Side-chain recognition between a minibinder and a thioredoxin family protein

The target is a thioredoxin family protein from the Microgenomates group.

Target sequence: MTIQNKISNGVNKTQIQILYFPDCPIYKELEKLVQETIKELKIKASLELVNIQTKEDAEKYHFTGSPGLLINGKNIDSLAKDAPVVLRSCKIYRTEEGMKMMPTKKMVIEALLETRNKNKSVVKDCC

Starting binder sequence: SFPFFFFIYMYRIVRKFAGNERKFRKFYRKMLKLAGDDEEAEDFVNSMYNFYLRYVEWKRRRRRQ

Backbone model:
Amino acid sequence: MTIQNKISNGVNKTQIQILYFPDCPIYKELEKLVQETIKELKIKASLELVNIQTKEDAEKYHFTGSPGLLINGKNIDSLAKDAPVVLRSCKIYRTEEGMKMMPTKKMVIEALLETRNKNKSVVKDCC
Amino acid sequence: SFPFFFFIYMYRIVRKFAGNERKFRKFYRKMLKLAGDDEEAEDFVNSMYNFYLRYVEWKRRRRRQ
Repeated sequence: MTIQNKISNGVNKTQIQILYFPDCPIYKELEKLVQETIKELKIKASLELVNIQTKEDAEKYHFTGSPGLLINGKNIDSLAKDAPVVLRSCKIYRTEEGMKMMPTKKMVIEALLETRNKNKSVVKDCC
Repeated sequence: SFPFFFFIYMYRIVRKFAGNERKFRKFYRKMLKLAGDDEEAEDFVNSMYNFYLRYVEWKRRRRRQ
């Protein structure tokens, strides 16, 4: 009963986290790309850089290499959930442009729009 | 740079399995066992596995093209 009356209005601000390992510096480029994309799409978002320094950090975030990108806690890399946790690794993305060391702008846009569409949908029975 | 050498090194290792997942998984498990409690070794082995996942998907797409 309470679920069908629940309004998903509480997600007014998209939470974006970039997981990184400093020796793989491409996360700085990803940060810039995300900031540009948020502005272009006019999305209210918070952006946090998460420095993965310990095994506990890596396990907490299920870190599969730098940079990782989480949108509302969900990794945009669909392979991440089945991949082992790592600590000191660079990450490779399979993209429409081939193998890249970070997601493309298209991938970032699609992930942000997918999350926004879910937040605007009429609340369905979930759970 | 670290990312460039990391990528090339991982590629040279995983290509030897030519997408033979059964052979690769046996190698992966063996290497994990050899790593034991060595956190750096374990991390390297897991990084290799993560790279292999992307390599297999990448090779499959190129064969279609």

All structures and binding changes described here are computational predictions, not measurements.

With F6Q, the binder is expected to bind less tightly. In the starting design, F6 of the first helix lies against the target's S89 and C90, whereas the mutant cannot be placed reliably on the target. A flexible, polar glutamine is probably a poor substitute for the broad nonpolar ring. The starting design remains the running best.

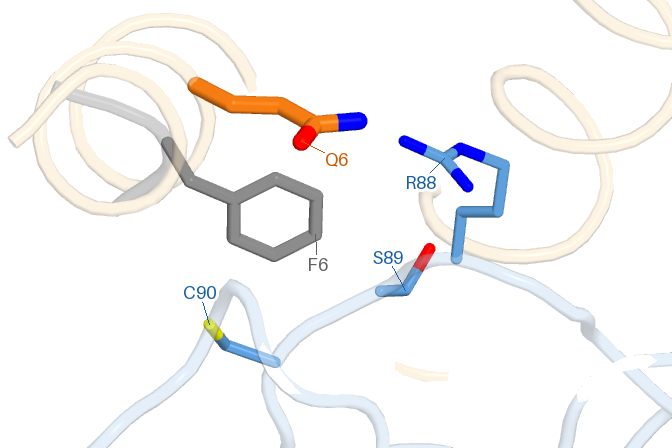
F6Q beside the target's R88, S89 and C90, with the old side chain in gray, the new one in orange and the target's residues in blue. Dashes in these pictures mark polar contacts in a single prediction; the text follows the consensus of the predictions, so the two can differ.

Against the target, the F4V/D43L/N50V mutant is predicted to perform far worse than the running best. Its position on the target is uncertain. Binder F4 has no lasting contact to lose, but in the third helix D43 hydrogen-bonds to the backbone of target L87 and R88, and N50 to that of T64 and P84. Leucine and valine side chains cannot make such bonds, a likely cause, although the mutations are not tested separately.

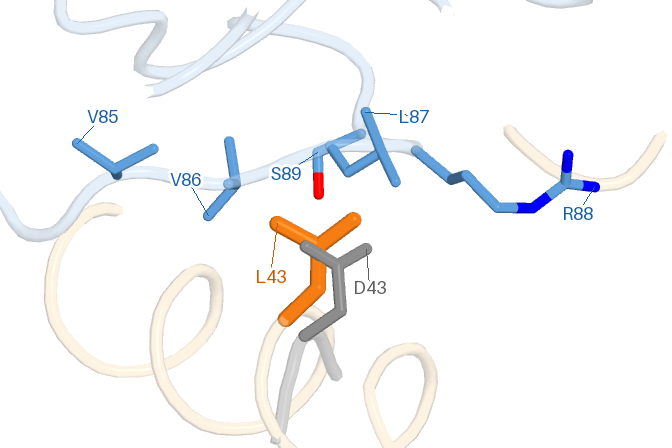
D43L, with the mutant superimposed on the earlier pose, near target residues V85 to S89.

Given W58Y, the mutant is expected to surpass the running best in binding the target. The tryptophan, late in the third helix, touches only the target's M99, while tyrosine contacts both M99 and R94. The smaller ring may fit more readily between these long side chains. W58Y is carried forward.

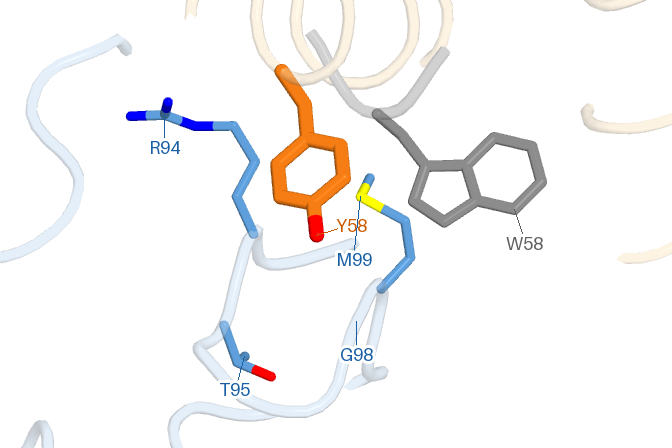
W58Y with the target's R94, T95, G98 and M99.

With S47V, predicted binding weakens. Binder S47 hydrogen-bonds to the target's S89; valine replaces that bond with nonpolar contact against V86 and S89. New contacts appear elsewhere, but binder F2 loses target C24 and C90, and F6 also loses C90. The branched side chain may need more room than this site offers, nudging the first helix away.

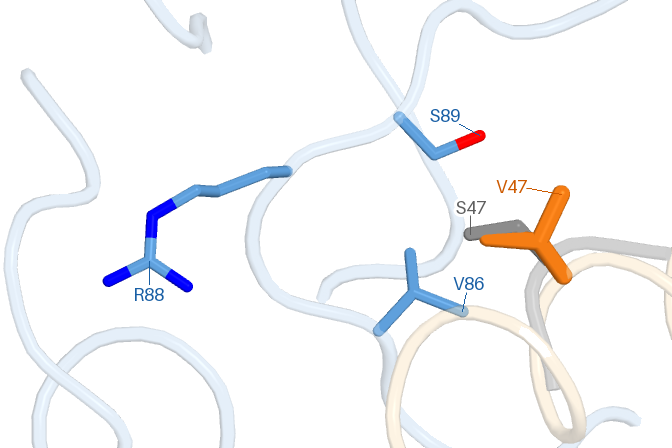
S47V with the target's V86, R88 and S89.

The P3E/D43E mutant is predicted to perform much worse than the running best. It has no dependable binding geometry. Binder P3 had rested against the target's C90, and D43 had bonded to the backbone of L87 and R88. Glutamate keeps the charge of aspartate but extends it by a carbon, perhaps too far for those bonds. The new charge at position 3 could also be responsible.

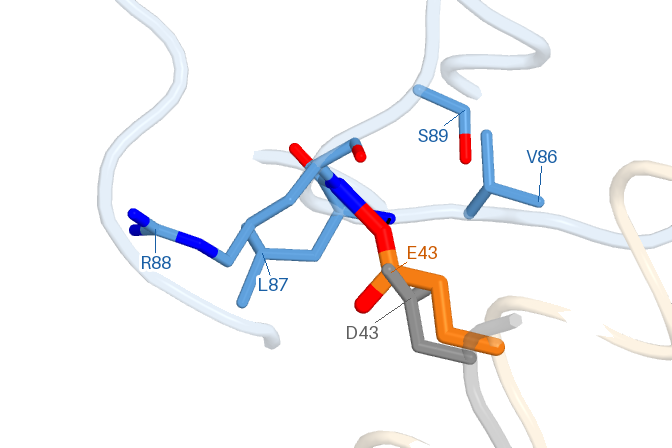
D43E with target residues V86 to S89.

Given R54T, the binder is expected to outdo the running best. The arginine forms a salt bridge with the target's D77 and touches L79 and I92, but also brings positive charge close to K91. Threonine gives up the bridge and sits against I92, Y93, R94 and M99. Relief of repulsion and a compact fit seem to outweigh the lost ion pair. R54T is retained.

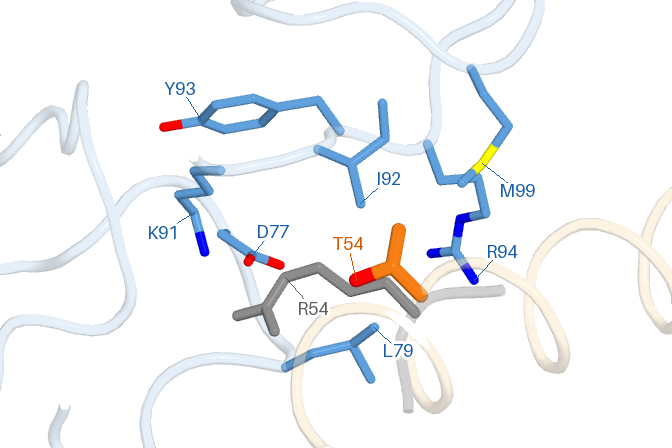
R54T amid the target's D77, L79, K91 to R94, and M99.

With P3Q/N46H/R61E, the binder is expected to bind more tightly. Where proline touched the target's P25 and C90, glutamine also reaches C24, I26 and M101 and hydrogen-bonds to the I26 backbone. Binder H46 meets target P84 as the asparagine did. At position 61, reversing the charge turns a likely repulsion from target R94 into a salt bridge. The changes at 3 and 61 both offer plausible explanations, but neither is isolated. All three mutations are kept.

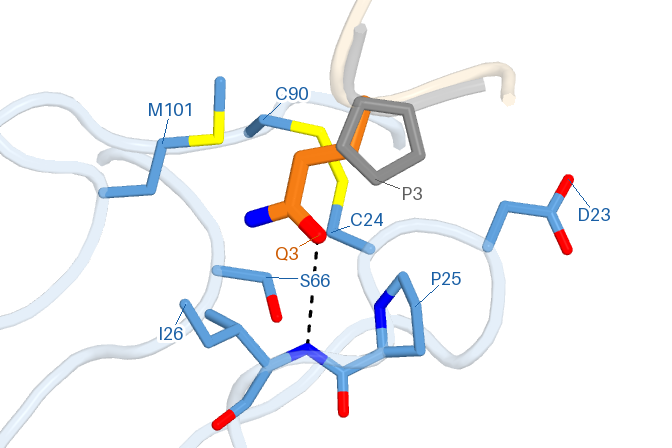
P3Q with the target's D23 to I26, C90 and M101.

Against the target, the F51M/Y58W mutant fares far worse than the running best in the prediction. Binder F51 spans target I92 and M99, whereas methionine only grazes I92. Tryptophan at 58 keeps the tyrosine's partners, R94, G98 and M99, but binder F2 loses D23, C24 and C90. Removing the ring at 51 may unsettle the wider interface, and the return to tryptophan, already less favored, may add to the cost.

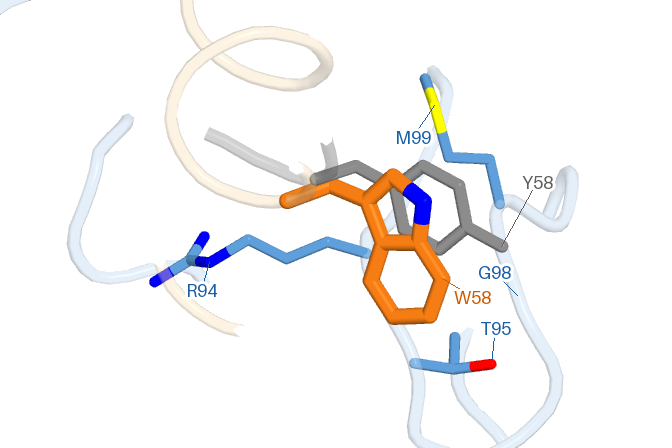
Y58W with the target's R94, T95, G98 and M99.

Given F2K/Y58W, the mutant is expected to fall short of the running best in binding. Binder F2 covers the target's F21, D23, C24 and C90, and lysine exchanges this coverage for a salt bridge with D23. Position 58 again keeps its partners. An exposed ion pair, competing with water, probably repays little of the lost nonpolar contact, though the tryptophan may share the blame.

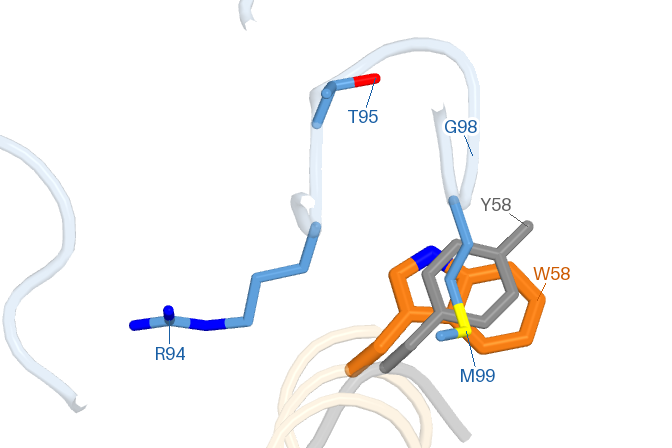
Y58W near target residues R94, T95, G98 and M99.

With F7K/F51I/Y55R, the binder is expected to bind less tightly. Binder F7 lies against the target's I92 and M101, but lysine finds no stable partner. Isoleucine at 51 holds I92 and lets go of M99, while arginine at 55 still touches M99 as tyrosine did. Stripping three aromatic rings from this largely hydrophobic patch is the likely cost, with the share of each unknown.

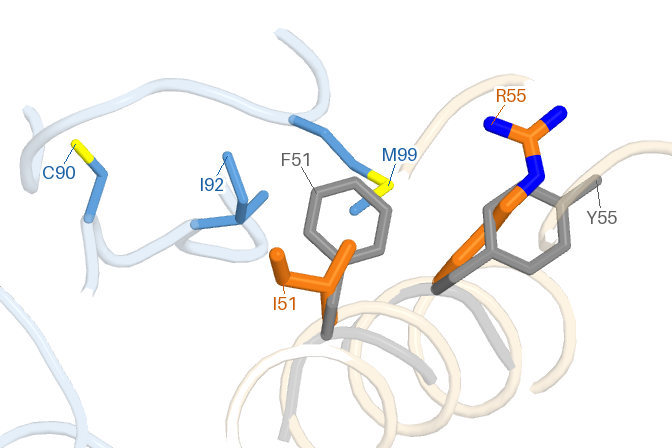
F51I and Y55R with the target's C90, I92 and M99.

The Y9F/S47G mutant is predicted to perform better than the running best. Neither residue at binder position 9 engages the target consistently. Glycine at 47 gives up the hydrogen bond to target S89 and only brushes V86 and S89, while binder E57 gains contact with L79. Taken with S47V, this suggests that space at 47 matters more than the bond, although an indirect effect of Y9F is possible. Both mutations enter the running best.

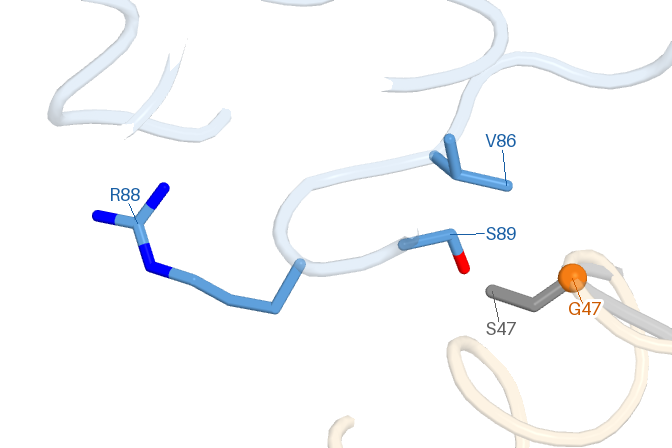
S47G with the target's V86, R88 and S89.

Given F2P/F7M/E61R, predicted binding falls far below that of the running best. Proline at 2 makes none of the phenylalanine's contacts, and methionine at 7 keeps the target's I92 but loses M101. Arginine at 61 again sets like charges together at target R94. Binder Q3 and F6 also lose their contacts with I26 and S89, respectively. The large drop plausibly reflects damage at both ends of the interface.

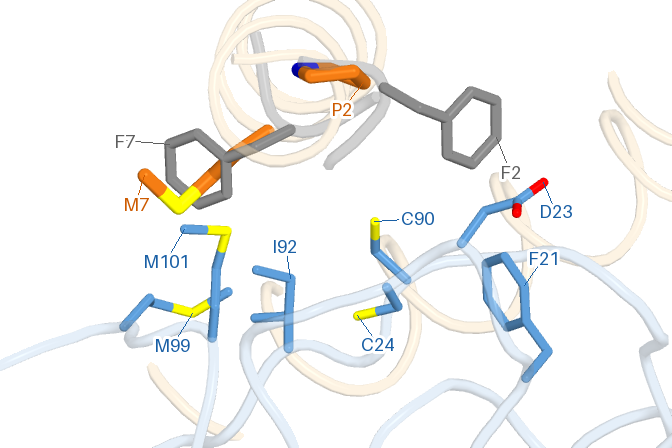
F2P and F7M with the target's F21, D23, C24, C90, I92, M99 and M101.

With Y55E/Y58W, the binder is expected to bind much less tightly. Glutamate hardly reaches the target's M99, against which Y55 had rested. Tryptophan at 58 now keeps only R94, losing G98 and M99, and binder F51 loses M99 as well. The aromatic cluster around this methionine thus comes apart, perhaps because a short, charged side chain makes a poor neighbor for it.

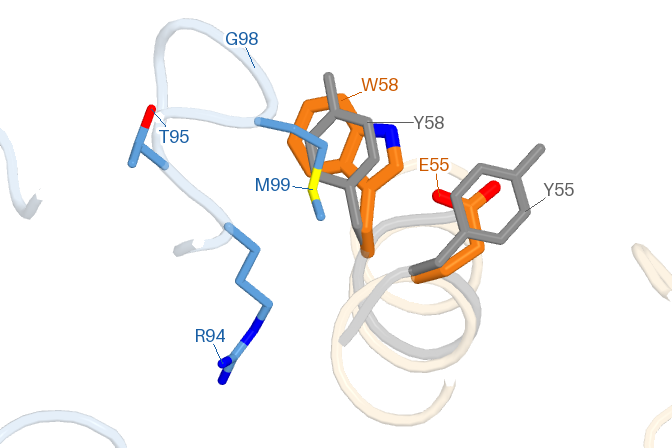
Y55E and Y58W with the target's R94, T95, G98 and M99.

Against the target, the F6E/Y58W mutant is predicted to do far worse than the running best. Glutamate at 6 retains the target's C90 but not S89, tryptophan at 58 loses G98, and binder Q3 slips off P25. The two mutations cannot be separated, but the result agrees with F6Q in suggesting that position 6 is ill suited to a flexible polar side chain.

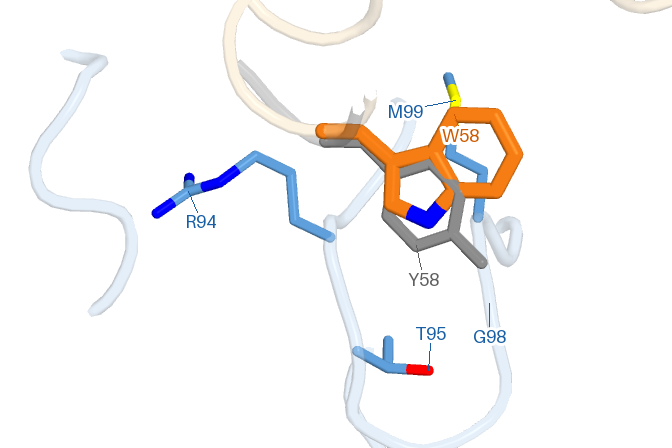
Y58W alongside the target's R94, T95, G98 and M99.

Given K59R, the mutant is expected to roughly equal the running best in binding. Neither side chain makes lasting contact with the target, and the positive charge is conserved, so little change is unsurprising. The running best keeps its lysine.

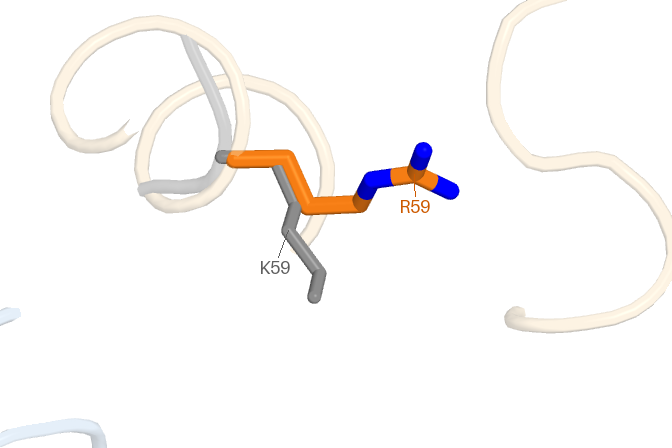
K59R, with no target residue near enough to be drawn.

With Q3R, modelled binding becomes weaker. Arginine still touches the target's I26 and M101, but loses C24, P25, C90 and the hydrogen bond to the I26 backbone. The neighboring binder F2 also loses D23 and C24. The longer, charged side chain appears to fit this site less well than a neutral amide.

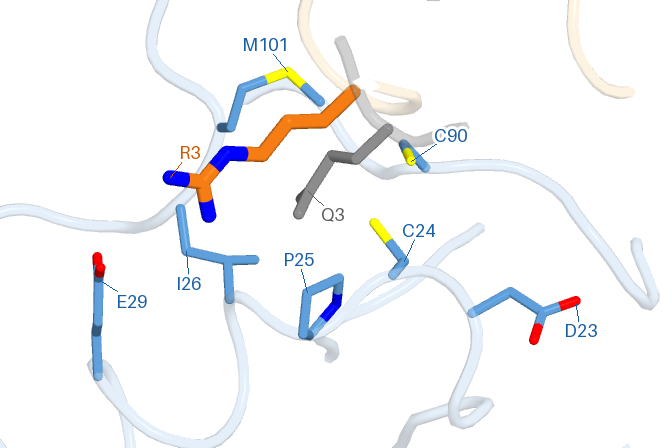
Q3R with the target's D23 to I26, E29, C90 and M101.

The I8A/V14A mutant is predicted to perform better than the running best. Neither first-helix position has a steady partner on the target before or after. Binder F7 gains contact with target C90 and K91, while Q3 loses I26 and T54 loses Y93. Alanine favors helices and may let this one settle differently, but the contacts do not clearly explain the gain. Both mutations are carried forward.

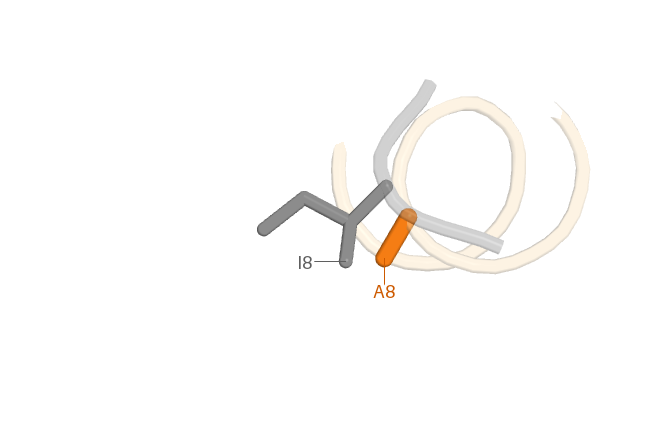
I8A, with no target residue within drawing range.

Given Q3F/Y55H, the binder is expected to fall short of the running best. Phenylalanine at 3 trades the target's C90 for I26, and histidine at 55 still meets M99. Nearby, binder F7 loses K91 and F51 loses M99. Either mutation may disturb its neighbors, so an extra ring at the interface is no guarantee of improvement.

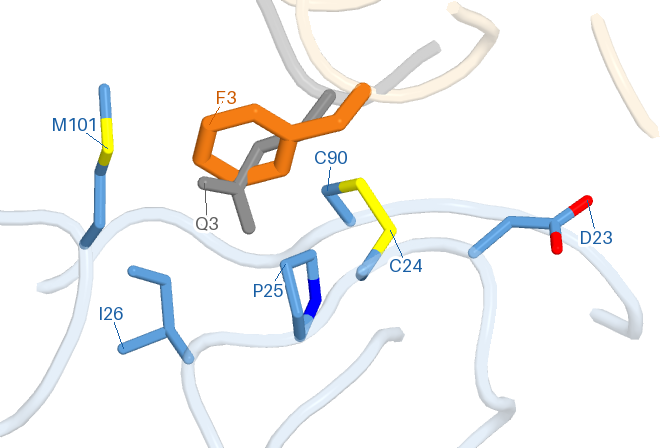
Q3F with the target's D23 to I26, C90 and M101.

With F2K/F6Y/H46N, the binder is expected to bind less tightly. Lysine at 2 this time holds no target residue steadily, and tyrosine at 6 keeps C90 but loses S89. Asparagine at 46 preserves the contact with target P84, while binder Q3 loses C24 and P25. The losses gather around the first helix, pointing to positions 2 and 6 as the likelier causes.

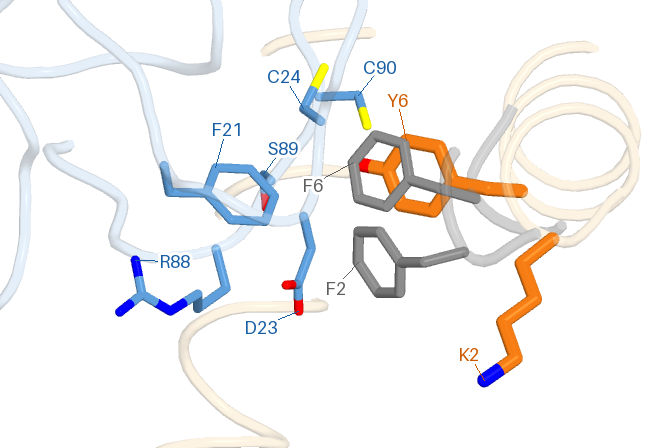
F2K and F6Y with the target's F21, D23, C24 and R88 to C90.

The best design overall carries P3Q/I8A/Y9F/V14A/N46H/S47G/R54T/W58Y/R61E. It is predicted to bind far better than the starting design, and its interface is modelled with confidence.

Final binder sequence: SFQFFFFAFMYRIARKFAGNERKFRKFYRKMLKLAGDDEEAEDFVHGMYNFYLTYVEYKRERRRQ

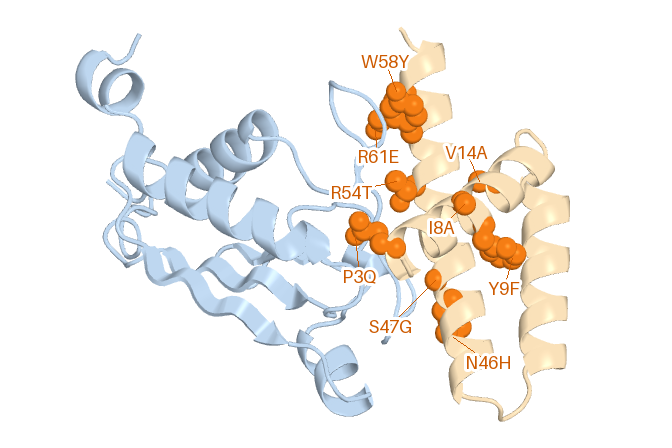
The final complex, with the target in pale blue, the binder in pale orange and the side chains that differ from the start as orange spheres.

The predictions favor a binder that engages this target with two helices. On the first, they favor phenylalanine at 2, 6 and 7, covering the target from F21 and C24 across C90 to I92 and M101, with a neutral glutamine at 3. On the third, they favor keeping D43 and N50 for hydrogen bonds to the target backbone, H46 and Y49 against P84, and little or no side chain at 47. Farther along, F51, Y55 and Y58 surround the target's M99, while a compact T54 and the acidic E57 and E61 meet R94.

The predictions disfavor charged or flexible replacements for the interface rings, bulk at 47, arginine at 3, tryptophan at 58, and positive charge facing the target's K91 or R94. The evidence is most direct at binder positions 3, 6, 47, 54 and 58, where mutations are tested alone; the other preferences rest on combined mutations or on modelled contacts.